A tryptophan sits on a loop of a heme-binding protein from Alphaproteobacteria, offering its broad, flat ring to a partner. This protein is our target, and the site around that ring mixes greasy side chains, charges and exposed backbone. Facing it is a helical minibinder of 74 residues.

Target sequence: MIVTKHVLSAQAALSLVQHAFAHAQAQGWPVAIAVTDPDGEMLAALRMDGVGPHIIGFASDKAYTAALMRVTTKAYFEEVSQRDDSRIVLANRQRFIVWGGGLPVVHDGRVVGGIGVSGATAGEDIECAQAALTAEGLDWAVPAQAG

Starting binder: HRLSLEEREREVQYAAELDRFGRDAAADPSARVVEQFEQILANAYLKFGPDGPAVRRAREVRPELHESFLRKLQ

All structures and binding outcomes here are computed, not measured. Each trial makes one mutation in the working design, meaning the best binder so far, and is judged against it.

The first trial is p.Ala31Pro, in the binder's second helix, where the alanine makes no steady contact with the target. The variant shows essentially unchanged predicted binding. Proline finds no partner either, which probably explains the indifference, although binder Glu17 picks up a contact with target Ile55. The working design stays as it is.

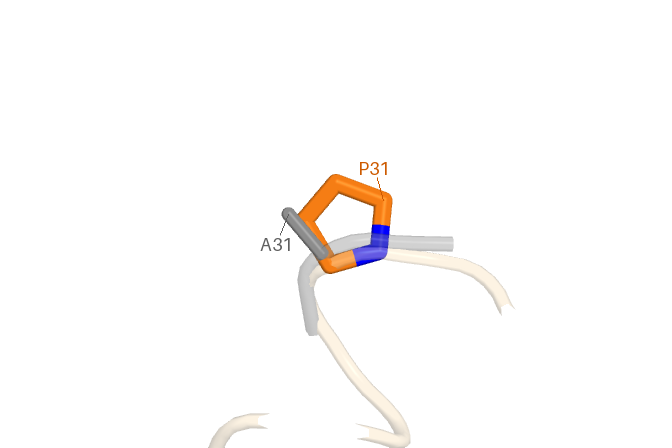
The p.Ala31Pro site, with the old side chain gray and the new one orange; target residues, blue in the close-ups, are too distant to be drawn here. Throughout, dashed lines are the polar contacts of just the one model drawn; the discussion ignores those that don't recur across predictions.

Next, p.Tyr14Ser replaces a tyrosine in the first helix that rests against target Phe58 and Trp99, the loop tryptophan. The mutation likely disfavors complex formation, and heavily. The binder can no longer be placed on the target with confidence. Serine is presumably far too small to cover the two aromatic rings as tyrosine does, and Tyr14 stays.

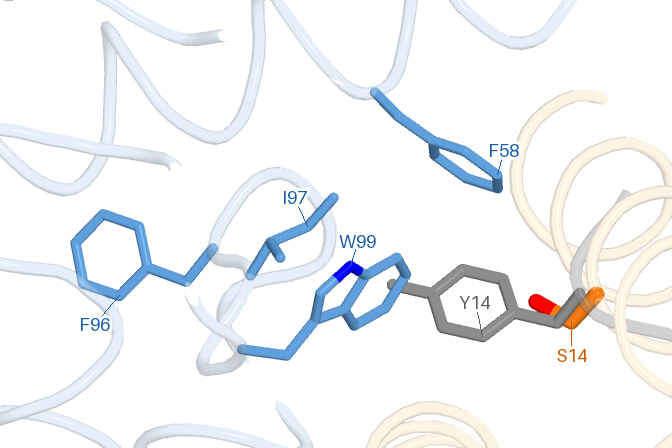
The p.Tyr14Ser variant laid onto the earlier pose, with target Phe58, Phe96, Ile97 and Trp99.

With p.Lys47Met we return to the second helix, where the lysine hydrogen-bonds to the backbone of target Arg93, Gln94 and Phe96. If the binder acquires this mutation, the complex is expected to be less stable. No reliable pose emerges. Methionine has similar reach but lacks the ammonium tip that donates hydrogen bonds, a likely reason for the loss.

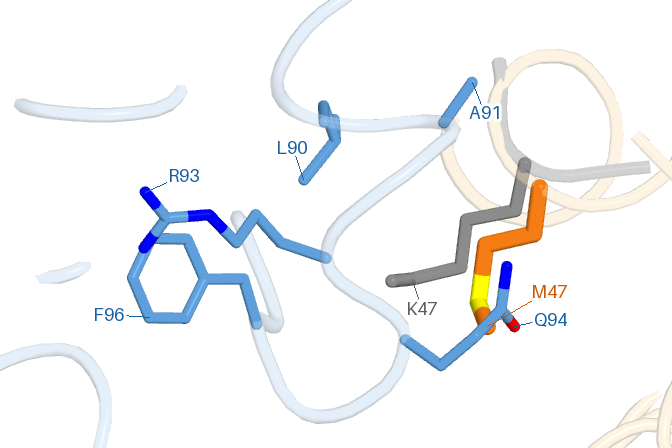
The p.Lys47Met variant laid onto the earlier pose, beside target Leu90, Arg93, Gln94 and Phe96.

In the first helix, p.Glu17Leu changes a glutamate that hydrogen-bonds to target His54 and lies against both that residue and Phe58. For this mutation, the prediction is that binding improves. Leucine keeps contact with His54, while binder Arg10 and Gln36 gain hydrogen bonds to the backbone of target Gln94 and Ala120, respectively. This aromatic patch may suit a nonpolar side chain better than a carboxylate, which is costly to pull out of water. Leu17 joins the working design.

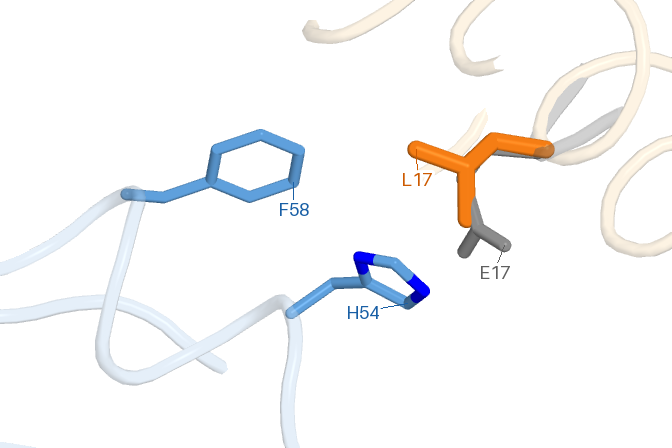
The p.Glu17Leu site with target His54 and Phe58, the old binder laid onto the new pose.

The mutation p.Tyr45Glu swaps out a second-helix tyrosine that only grazes target Arg87. The variant shows sharply reduced predicted binding, with no dependable pose. So faint a contact does not explain the drop. The ring may help support the binder's own fold, and it is retained.

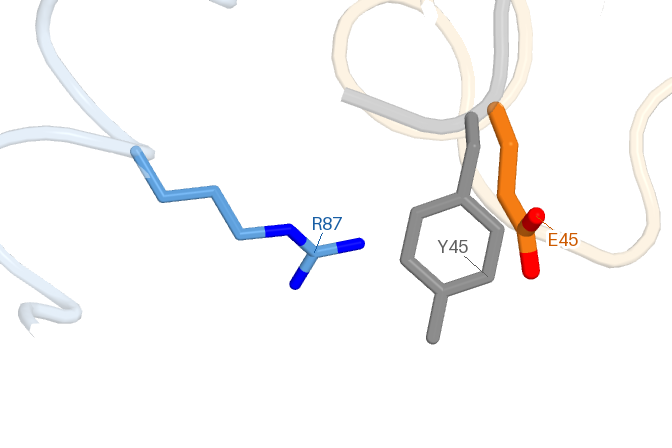
The p.Tyr45Glu site beside target Arg87.

Earlier in the same helix, p.Glu35Ser shortens a glutamate that touches target Thr121 and hydrogen-bonds to the backbone of Ala122. The mutation is predicted to favor complex formation. Serine keeps the Thr121 contact and gives up the hydrogen bond. Meanwhile binder Gln36 reaches target Ile55, and binder Leu46 gains a contact with target Ser81 and a hydrogen bond from its own backbone to target Ser86. A smaller residue may let the whole helix settle better, and removing a negative charge near target Glu124 could also help. Ser35 is carried forward alongside Leu17.

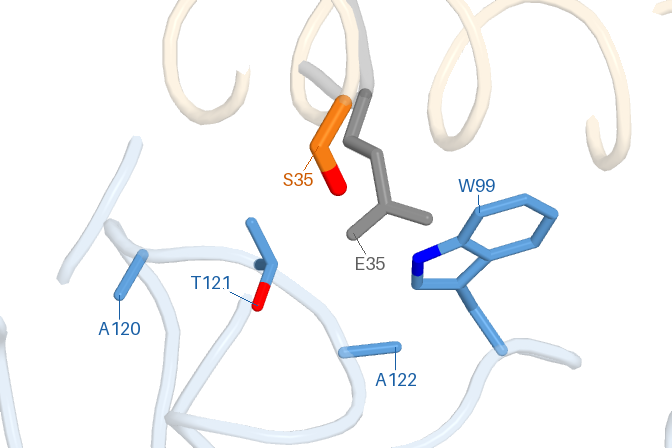
The p.Glu35Ser site with target Trp99, Ala120, Thr121 and Ala122.

Now p.Leu46Glu alters that second-helix leucine, which nestles against target Phe77, Ser81 and Ser86 while its backbone hydrogen-bonds with Ser86 and Arg87. With glutamate there, the complex is expected to be far less stable. The binder's position becomes uncertain, plausibly because a charge is being pushed against a largely nonpolar surface. Leu46 stays.

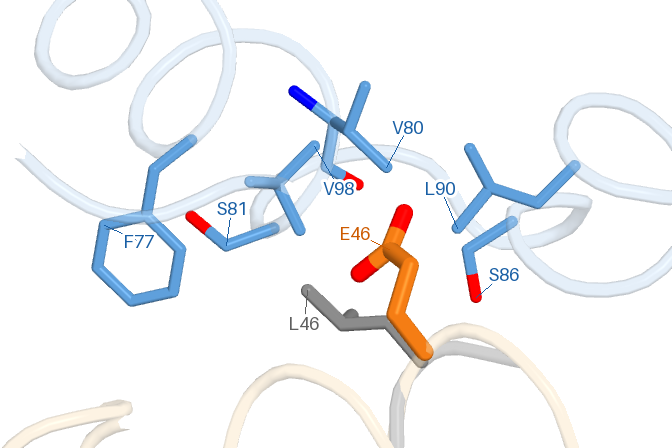
The p.Leu46Glu variant laid onto the earlier pose, among target Phe77, Val80, Ser81, Ser86, Leu90 and Val98.

In the loop after the second helix, p.Gly49Ser adds a side chain to a glycine that just brushes target Arg87. Here the computed consequence is that binding worsens greatly. Serine makes no lasting contact. Binder Glu6 and Glu7 lose touch with target Gln94, and binder Leu46 with target Ser81, though binder Phe21 and Tyr45 gain contacts with target Ile55 and Arg87, respectively. Glycine permits backbone shapes that other residues resist, and this loop may need one. The mutation is dropped.

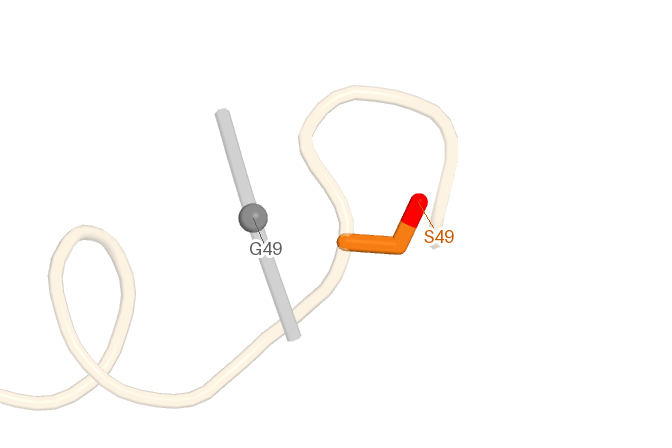
The p.Gly49Ser site, the old binder laid onto the new pose, with no target residue near enough to draw.

The trial p.Gln36Tyr concerns a second-helix glutamine that lies on target Ile55 and Gly119 and hydrogen-bonds to the backbone of Ala120. The variant shows reduced predicted binding. Tyrosine keeps both packing partners but bonds to the Gly119 backbone instead, and binder Leu17 loses the contact it has by now with target Phe58. The bulkier ring may nudge its neighbors out of place, so glutamine remains.

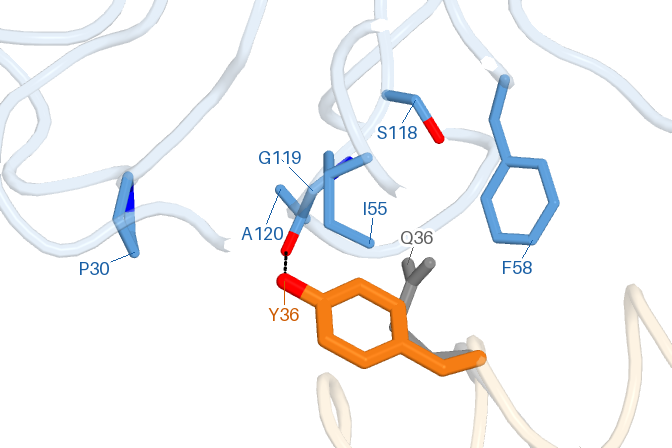
The p.Gln36Tyr site with target Ile55, Phe58, Gly119 and Ala120.

Two turns along, p.Asn43Leu replaces an asparagine that sits against target Ile97 and Val98 and hydrogen-bonds to the Val98 backbone. The mutation is predicted to strongly disfavor complex formation, and it yields no trustworthy pose. Leucine is similar in size and the surroundings are greasy, but it branches into methyl groups that cannot hydrogen-bond. It probably leaves a polar piece of target backbone without a partner.

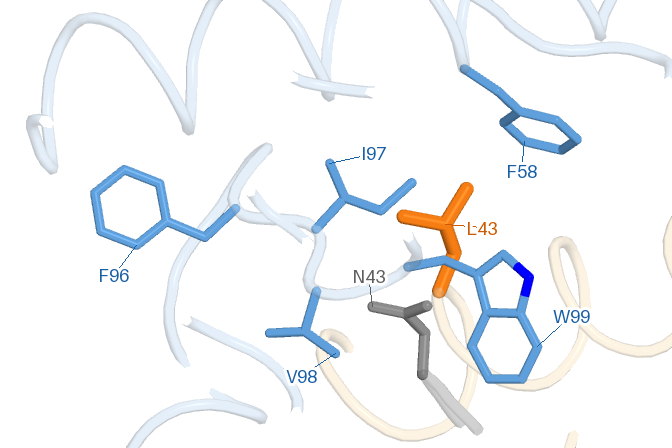
The p.Asn43Leu site with target Phe58, Phe96, Ile97, Val98 and Trp99.

At the binder's N terminus, p.His1Asn changes a histidine in only glancing contact with target Ala91. Should the binder take on this mutation, the modelled complex is about as stable as before. Asparagine has no steady partner, and binder Glu6 slips off target Gln94. Both seem peripheral to binding, and the working design keeps His1.

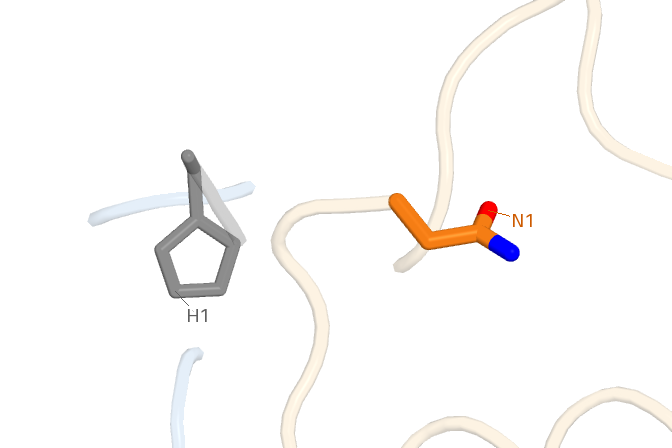
The p.His1Asn site, the old binder laid onto the new pose, with no target residue within drawing range.

Then comes p.Lys47Leu. In the current working design, the lysine leans on target Leu90 and hydrogen-bonds to the backbone of Gln94 and Phe96. The prediction for this mutation is that binding worsens by a wide margin. Leucine still touches Leu90 but makes neither bond. Contacts shift elsewhere too, with binder Leu46 gaining target Val98 and losing its bond to Ser86. As with methionine, nonpolar bulk appears to be no substitute for the charged tip.

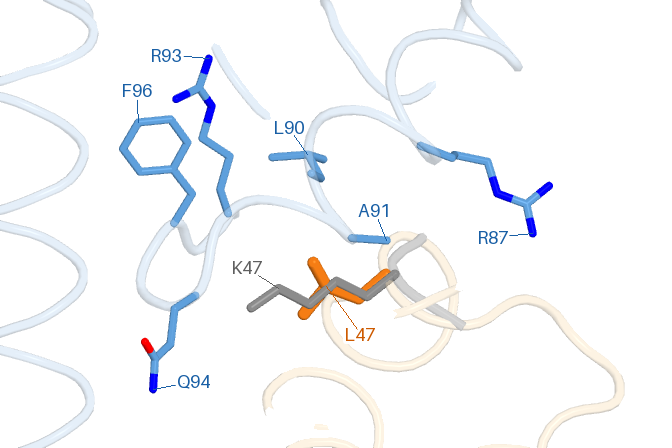
The p.Lys47Leu site with target Leu90, Arg93, Gln94 and Phe96.

The mutation p.Gly49Tyr revisits the loop glycine at the fringe of target Arg87. The variant shows much weaker predicted binding. Tyrosine does settle against Arg87, but binder Glu6 loses its contact with target Gln94, binder Arg10 its hydrogen bond to the same residue, and binder Leu46 its contact with target Ser81. With a small and a large replacement both faring badly, glycine's backbone freedom looks like the important feature.

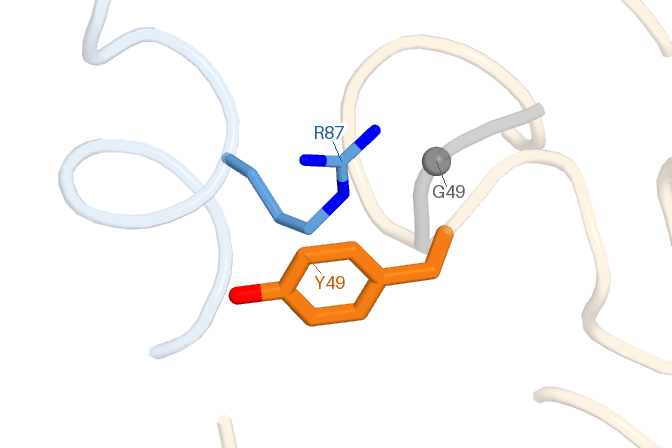
The p.Gly49Tyr site beside target Arg87.

Next, p.Ala31Pro is tried on the working design that carries Leu17 and Ser35, where the alanine lightly touches target Thr121. In this setting it likely favors complex formation, according to the prediction. Proline touches Thr121 just as lightly, so the contacts do not explain the gain. It may stiffen the start of the second helix, where proline is often tolerated. Pro31 joins the working design, showing that one mutation can score differently in different backgrounds.

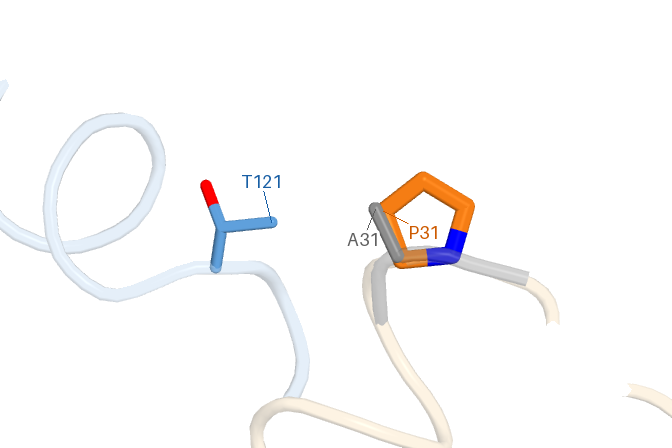
The p.Ala31Pro site beside target Thr121.

In the middle of the second helix, p.Gln39Glu puts a charge on a residue that hydrogen-bonds to target Lys62 and rests on Trp99. Given this mutation, the complex is expected to be less stable. Glutamate keeps Trp99 and forms a salt bridge with Lys62, but it also lies close to target Asp125. Binder Glu7 and Leu46 lose their hydrogen bonds to target Asn92 and Ser86, respectively. Repulsion from the aspartate may outweigh the salt bridge, and Gln39 stays.

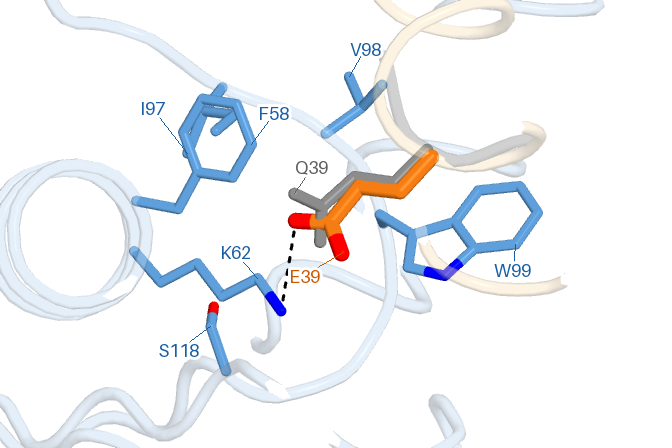
The p.Gln39Glu site with target Phe58, Lys62, Trp99 and Ser118.

With p.Lys47Ser, a short polar residue replaces the lysine that touches target Leu90 and bonds to the Gln94 and Phe96 backbone. The computed result is that binding worsens. Serine makes no steady contact, and binder Arg10 loses its salt bridge with target Asp61, among other shifts. Serine can donate a hydrogen bond but presumably cannot reach the loop, so the position seems to need both length and a polar tip. Lysine stays.

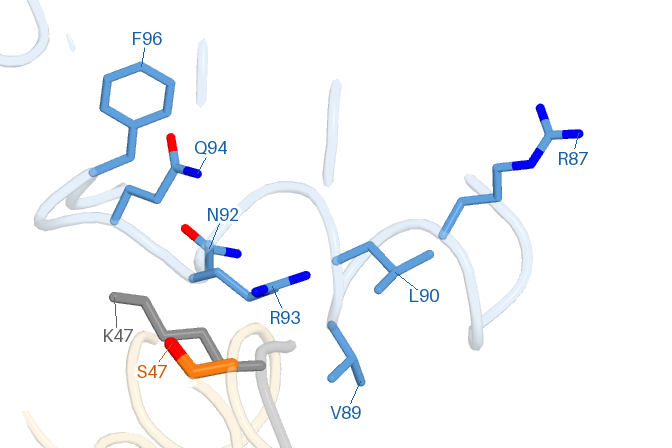
The p.Lys47Ser site with target Leu90, Asn92, Arg93, Gln94 and Phe96.

The best design overall is p.Glu17Leu + p.Ala31Pro + p.Glu35Ser, which ranks far above the start in predicted binding and has a confidently modelled interface.

Its sequence: HRLSLEEREREVQYAALLDRFGRDAAADPSPRVVSQFEQILANAYLKFGPDGPAVRRAREVRPELHESFLRKLQ

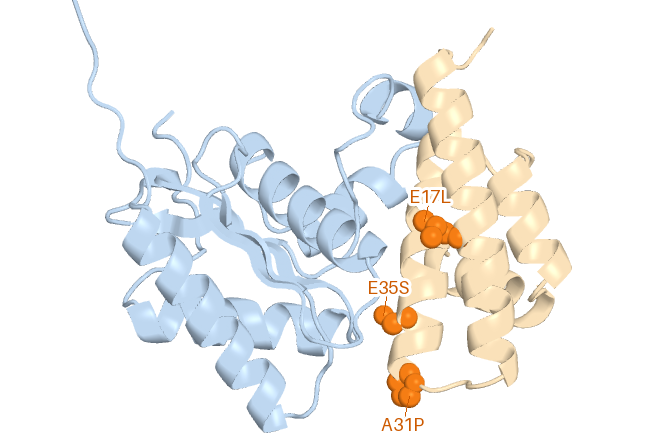
The whole final complex, with the target pale blue, the binder pale orange and the side chains that differ from the start as orange spheres.

What does this target want? The predictions favor a binder that covers its aromatic patches with substantial, uncharged side chains: tyrosine at 14, which faces target Phe58 and Trp99 in the starting design, leucine at 17 against target His54 and Phe58, and leucine at 46 against target Phe77. They also favor hydrogen-bond donors that reach the target's loop backbone, with binder Gln36 meeting Ala120, binder Asn43 meeting Val98, and binder Lys47 meeting Gln94 and Phe96. Neutral glutamine is preferred to glutamate at 39, beside target Trp99 and Lys62. Binder Arg10 and Arg32 add modelled salt bridges to target Asp61 and Glu124, though no trial tests them.

Around the edges, the predictions favor a small serine at binder position 35, proline at 31 once Leu17 and Ser35 are present, and keeping Tyr45 and Gly49 despite their scant contacts. They argue against glutamate at 17, 35, 39, 45 or 46, a bulky ring at 36, serine at 14 or 47, and nonpolar stand-ins for the donors at 43 and 47.